# Mutations in a minibinder against ribosomal protein bL21

The target was large ribosomal subunit protein bL21 from Chlorobiales.

Target sequence: MRALVEISDKQFFVTEGEKLFVPTQKAEAGDTLTFEKVLLQSDGAAASLSPSCKVTAKLLRHIKGDKVTVFKKKRRKRYRVTRGHRQGFSEIEILSVA

Starting minibinder: QRMLFRLLKRMALRLIRLAIRLAKRKGKSEESIRTLRRKYRYVRGMTDEGPSDAEVAELAQEAFDYFEMISLLIASQ

Here is the predicted structure of the unmutated complex.
Amino acid sequence: MRALVEISDKQFFVTEGEKLFVPTQKAEAGDTLTFEKVLLQSDGAAASLSPSCKVTAKLLRHIKGDKVTVFKKKRRKRYRVTRGHRQGFSEIEILSVA
Amino acid sequence: QRMLFRLLKRMALRLIRLAIRLAKRKGKSEESIRTLRRKYRYVRGMTDEGPSDAEVAELAQEAFDYFEMISLLIASQ
């Protein structure tokens, strides 16, 4: 069972049993999360445009992503100030799409 | 439904582009890559003016199929 779910204003393709990284969620490791903003659902043969399912996931851990260093082709020094920024993520495991 | 179509088109285009990159990296045949490029051009040319529910559903299923193809390509590493 697969779905397109919206998490924190981003859209993710998910499959039951899949692990993925999403924007940091306000939950602790081990907590169960339910995502209700399901845009599409697919059973492998046809996609439903009006799904009634919810996506249940287990939060596994929070991680910090690699530093995002934007390589500017510009050789002006004003672009040197963007440092130390790290995007946080939560790793989740999809328990069910139902 | 026009917004959902636009989202699906954008996601499908990104997924096909990624599939092409992975296929090249995995050394897939030139014909396989050419087929993916044709599919990319087809999706890019789809208009978002008045899409039917059937057209949106077809694009949605294609997006799921491309996502699965990418997953298989990654797993074959």

All structures were predicted, and each mutation's effect on binding was computed rather than measured.

## F64K+D65P

In the starting design, the initial reference, binder Phe64 on helix 3 contacted target Arg2, Ala3, Phe13, Leu40, Ser42 and Ala47, while Asp65 grazed Arg2. The variant was a poorer predicted binder. It had no reliable pose, perhaps because lysine brought positive charge near Arg2 and proline disrupted the helix.

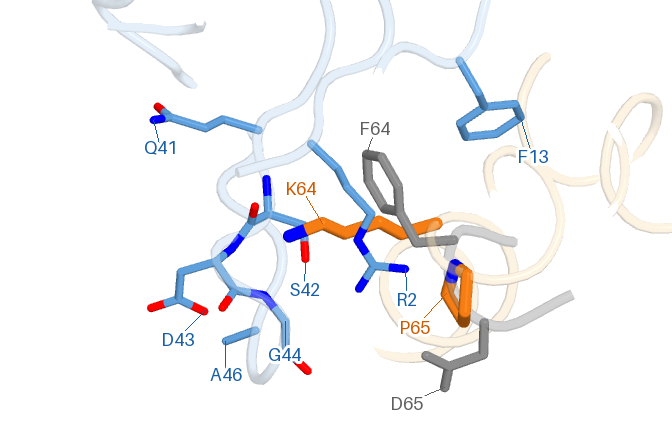
F64K+D65P overlaid on the reference pose near target Arg2 and Phe13, with old side chains gray, new ones orange and target residues blue. Dashes in these pictures mark polar contacts in a single prediction; some don't hold up in repeat predictions, and the text doesn't count them.

## L7Y+A63G+F64V

Binder Leu7 on helix 1 rested against target Gln11, and Ala63 and Phe64 against Phe13. This combination underperformed in silico. Its placement was uncertain; glycine and valine, both weak helix formers, may have undermined the surface covering Phe13.

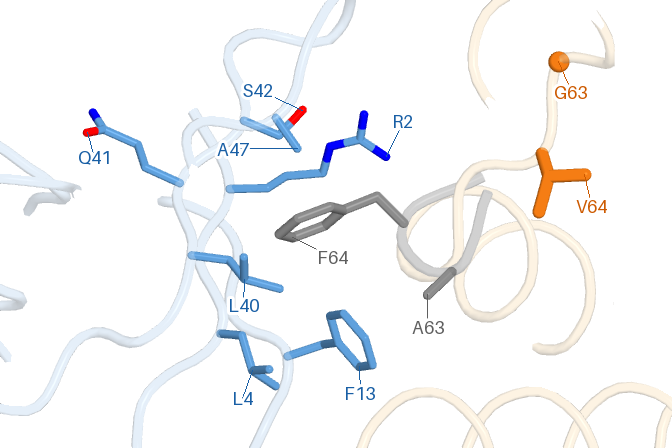
A63G+F64V overlaid on the reference pose near target Phe13 and Leu40.

## A60D+F64M+F67L

Binder Ala60 touched target Leu40, while Phe64 and Phe67 shared Phe13. A poorer predicted binder resulted, without a dependable pose. Placing a charge beside Leu40 and removing aromatic packing were both plausible causes.

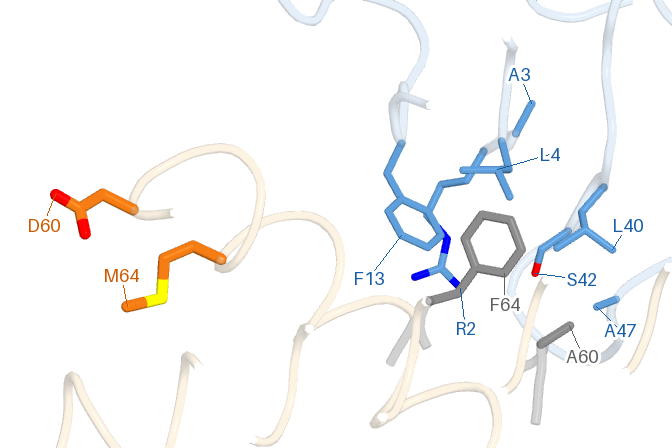
A60D+F64M overlaid on the reference pose near target Phe13 and Leu40.

## D53Q+F64L

Binder Asp53 only brushed target Leu49, whereas Phe64 spanned Arg2, Phe13 and Leu40. The variant underperformed in silico and could not be placed confidently. This reference may have relied on the ring's reach, although neither mutation was isolated.

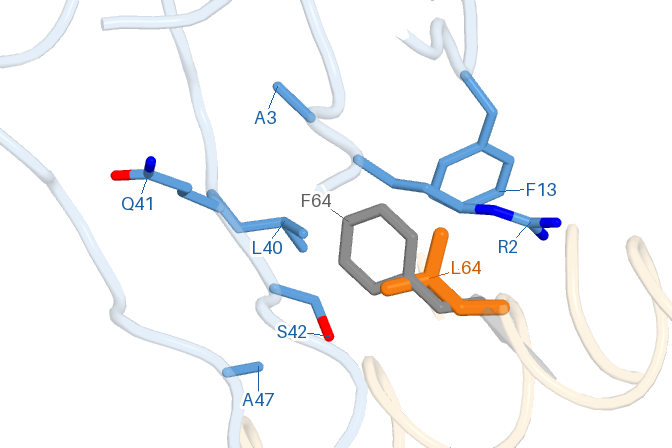
F64L near target Arg2, Phe13 and Leu40.

## L15A+F64A

Binder Leu15 and Phe64 met target Phe13 from helices 1 and 3. The double alanine variant was a poorer predicted binder. No convincing pose emerged, probably because the methyl groups offered too little nonpolar surface.

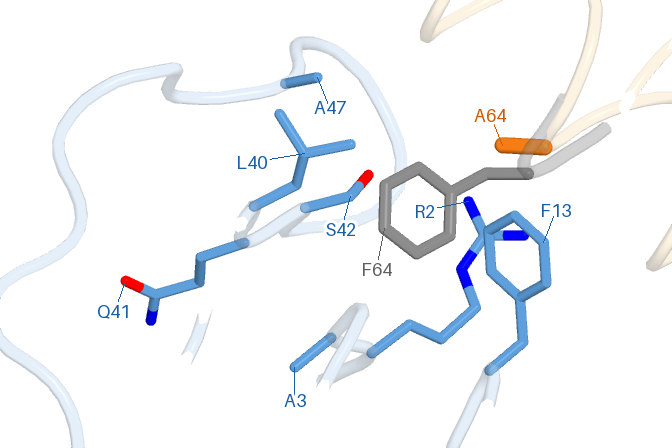
F64A overlaid on the reference pose near target Phe13 and Leu40.

## L8D+E68P

Binder Leu8 lay against target Leu40, and Glu68 formed a salt bridge with Arg2. In silico, the pair underperformed, leaving the pose unresolved. Aspartate likely suited the hydrophobic site poorly, while proline removed the charge and could have kinked helix 3.

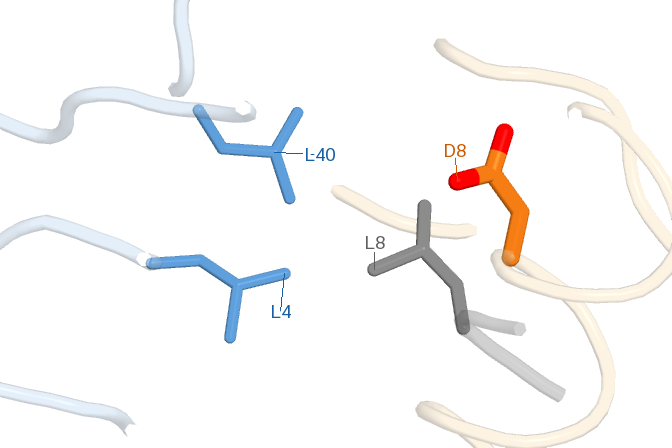
L8D overlaid on the reference pose near target Leu4 and Leu40.

## Q61N+S71R

Binder Gln61 hydrogen-bonded to target Ser42 and the Ala47 backbone; Ser71 had no stable contact. This variant was a better predicted binder and became the reference. Asn61 bonded to target Arg2, Ser42 and the Ala45 backbone, and Arg71 formed a salt bridge with Glu18. These links apparently outweighed the losses, which included binder Glu68's salt bridge to Arg2.

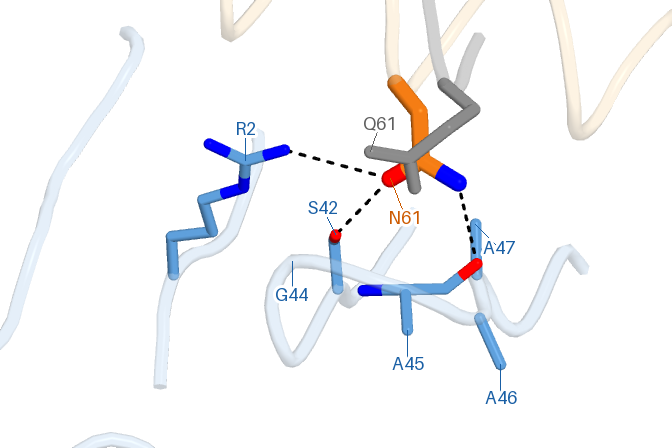
Q61N near target Arg2, Ser42 and Ala45.

## N61E+F64L

Binder Asn61 bonded to target Arg2, Ser42 and Ala45, and Phe64 still reached Leu40. The variant underperformed in silico. Glu61 gained a salt bridge with Arg2, but Leu64 packed only against Arg2 and Phe13, and binder Leu4 left Leu40. The new charge pair may not have compensated for the reduced packing.

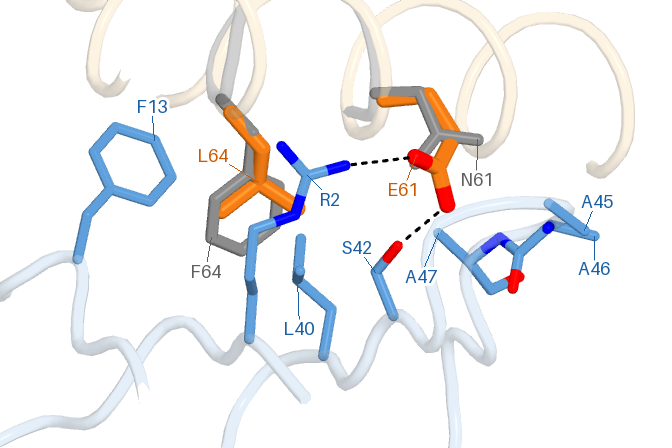
N61E+F64L near target Arg2, Phe13 and Ser42.

## A57V+F64Y

Binder Ala57 skimmed target Ala47 and Leu49, while Phe64 lay among Arg2, Phe13 and Leu40. Together the mutations gave a poorer predicted binder. Val57 packed against Ala47 and Leu49, and Tyr64 hydrogen-bonded to Thr15, but binder positions 4, 8 and 64 all lost Leu40. Accommodating the hydroxyl or the bulkier valine may have shifted the binder.

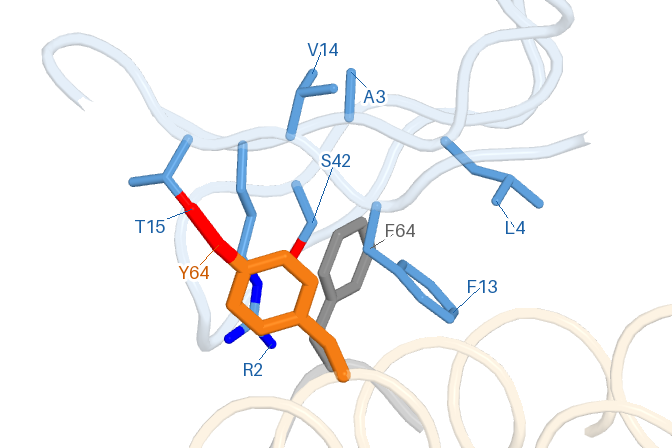
F64Y near target Arg2, Phe13 and Thr15.

## A60N+F64M

Binder Ala60 and Phe64 both contacted target Leu40. Replacing them produced a far poorer predicted binder with no credible pose. Asparagine may have been too large and polar beside Leu40, though methionine could also have contributed.

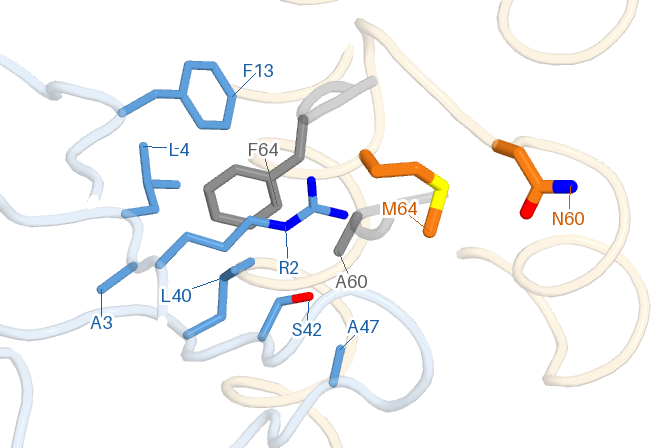
A60N+F64M overlaid on the reference pose near target Phe13 and Leu40.

## A60G+N61Q

Binder Ala60 touched target Leu40, and Asn61, here reverted to glutamine, bonded to Arg2, Ser42 and Ala45. The variant underperformed severely in silico and lacked a reliable pose. Losing asparagine's bonding geometry was a possible cause, inseparable here from the effect of glycine.

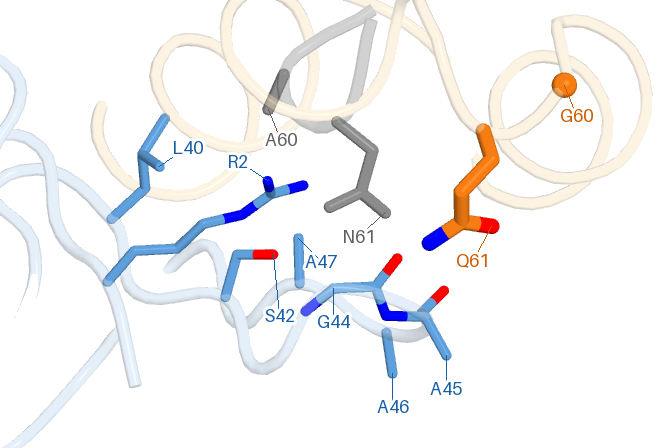
A60G+N61Q overlaid on the reference pose near target Arg2, Leu40 and Ser42.

## A23Y+N61E

Binder Ala23 lay outside the interface, while Asn61 linked target Arg2, Ser42 and Ala45. Predicted binding was essentially unchanged, and the reference was retained. Tyr23 made no lasting contact; Glu61 paired with Arg2 and bonded to Ser42 and the Ala47 backbone, apparently an even exchange. Binder Leu15 lost target Phe13.

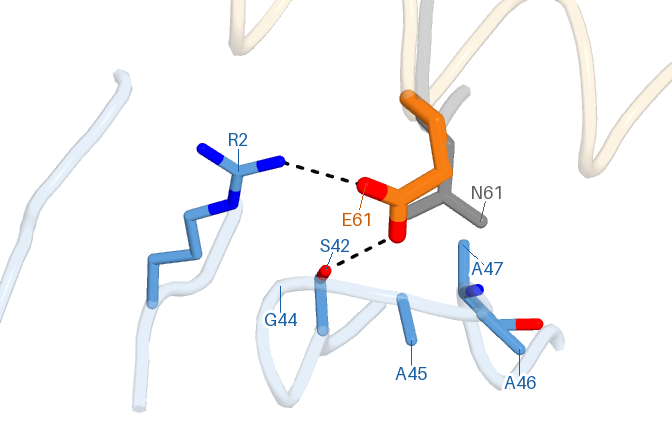
N61E near target Arg2, Ser42 and Ala47.

## P51V+A60G

Binder Pro51 occupied a loop without steady target contact, and Ala60 sat against target Leu40. The variant outperformed the reference in silico and replaced it. Val51 stayed off the target and Gly60 scarcely reached Leu40. Binder Leu4 and Leu8 also left Leu40, while Leu4 and Ala57 gained target Leu49. Removing the methyl group or altering the loop may have let the helices reseat.

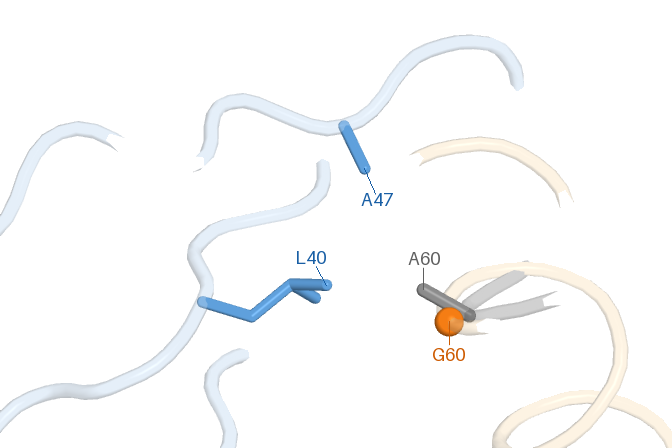
A60G near target Leu40 and Ala47.

## N61E+F67Y

Binder Asn61 bonded to target Arg2, Ser42 and Ala45, and Phe67 rested on Phe13. This pairing was a poorer predicted binder. Tyr67 added a hydrogen bond to target Glu18 and Glu61 paired with Arg2, but Glu61 also approached Asp43. Repulsion between these acids in this pose may have outweighed the gains.

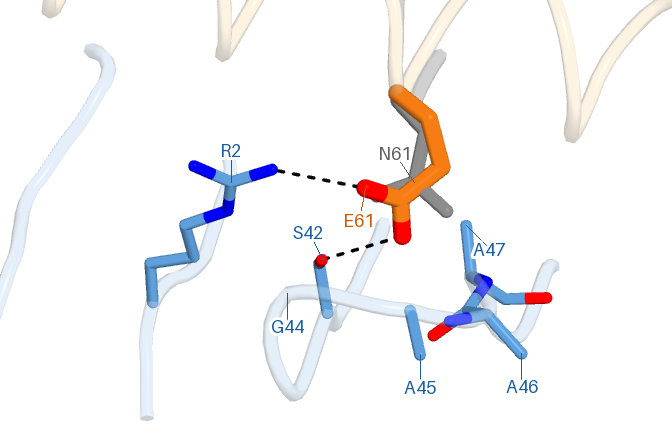
N61E near target Arg2, Ser42 and Ala46.

## G45A+G60I+F67I

Binder Gly45 on helix 2 had no steady contact, Gly60 grazed target Leu40, and Phe67 touched Phe13. In silico the variant underperformed by a wide margin, with no trustworthy pose. Isoleucine probably crowded position 60, and losing the ring at 67 may have compounded this.

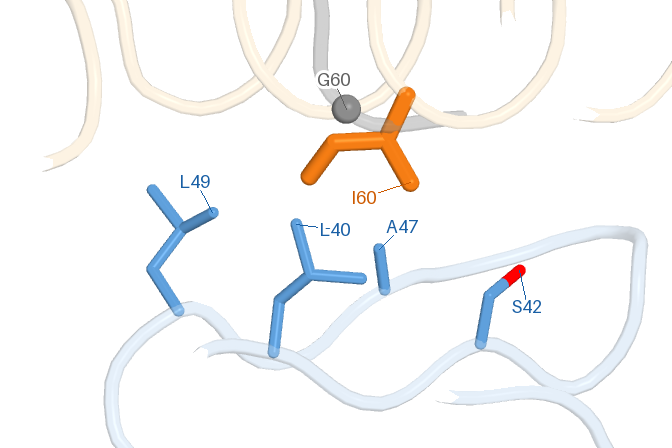
G60I overlaid on the reference pose near target Leu40 and Ala47.

## F64L+F67Y+I70V

Binder Phe64 contacted target Arg2, Ala3, Phe13 and Leu40; Phe67 touched Phe13, and Ile70 had no stable partner. The variant was a better predicted binder and became the reference. Leu64 kept Arg2 and Phe13, Tyr67 hydrogen-bonded to Glu18 and the Phe13 backbone, and Val70 remained uninvolved. Binder Leu8 gained target Phe13, and binder Leu4 exchanged Leu49 for Leu39. Leucine at 64 and tyrosine at 67 had each appeared in poorer variants, suggesting that their value depended on the surrounding residues.

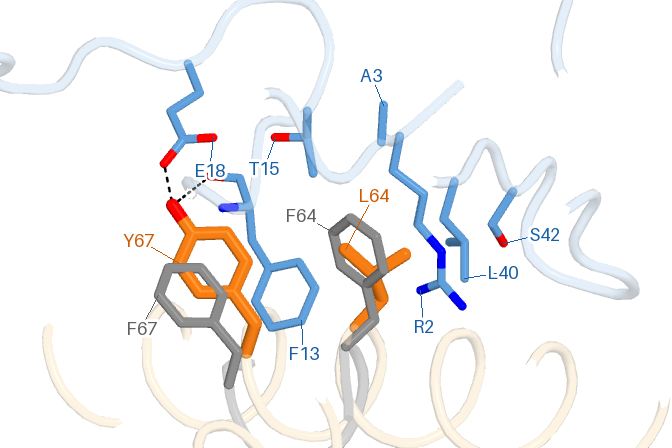
F64L+F67Y near target Arg2, Phe13 and Glu18.

## L18R+A23M

Neither Leu18 nor Ala23, both on binder helix 1, steadily contacted the target. The variant performed comparably in silico and was not adopted. Arg18 and Met23 also stayed clear of the target, which likely explained the lack of change.

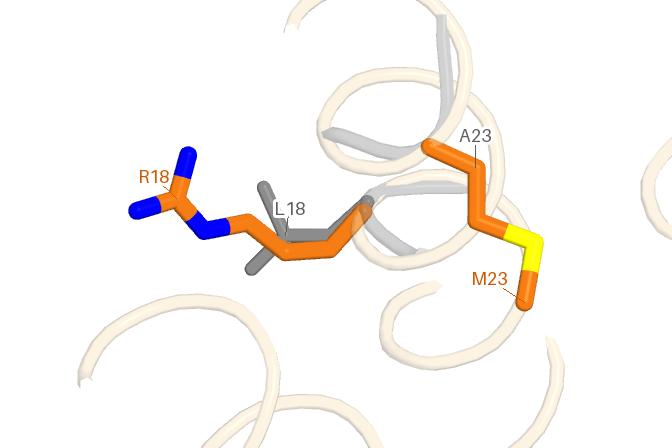
L18R+A23M, with no target residue close enough to be drawn.

## The final design and the target's preferences

The best design carried P51V+A60G+Q61N+F64L+F67Y+I70V+S71R. It was a far better predicted binder than the starting design, with a confidently modelled interface.

Final sequence: QRMLFRLLKRMALRLIRLAIRLAKRKGKSEESIRTLRRKYRYVRGMTDEGVSDAEVAELGNEALDYYEMVRLLIASQ

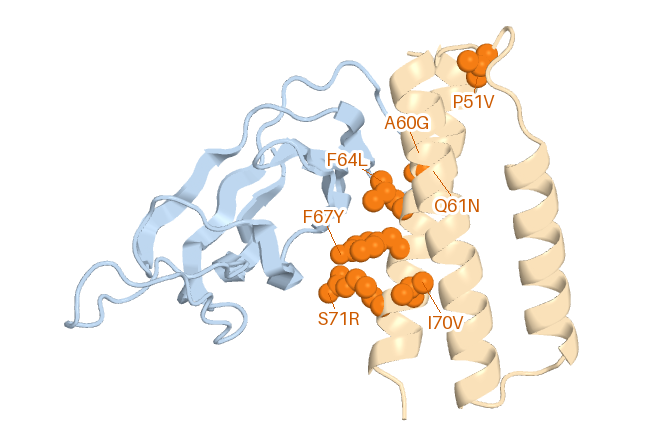
The final complex, with the target pale blue, the binder pale orange and side chains differing from the start as orange spheres.

The predictions favored a nonpolar surface around target Phe13, supplied by binder Leu8, Met11, Leu15, Ala63, Leu64 and Tyr67. Position 64 suited phenylalanine, or leucine in the final context, while position 60 suited glycine or alanine.

Polar contacts bordered this patch. The favored residues were asparagine at binder position 61 for target Arg2, Ser42 and the Gly44–Ala45 backbone, and tyrosine at 67 and arginine at 71 for Glu18. Binder Asp65 and Glu68 supplied acidic partners for Arg2.

The predictions argued against larger residues at 60, prolines within helix 3, and charges at 8 or 64, while glutamate at 61 brought no advantage. Because every variant combined mutations, these preferences remained inferences.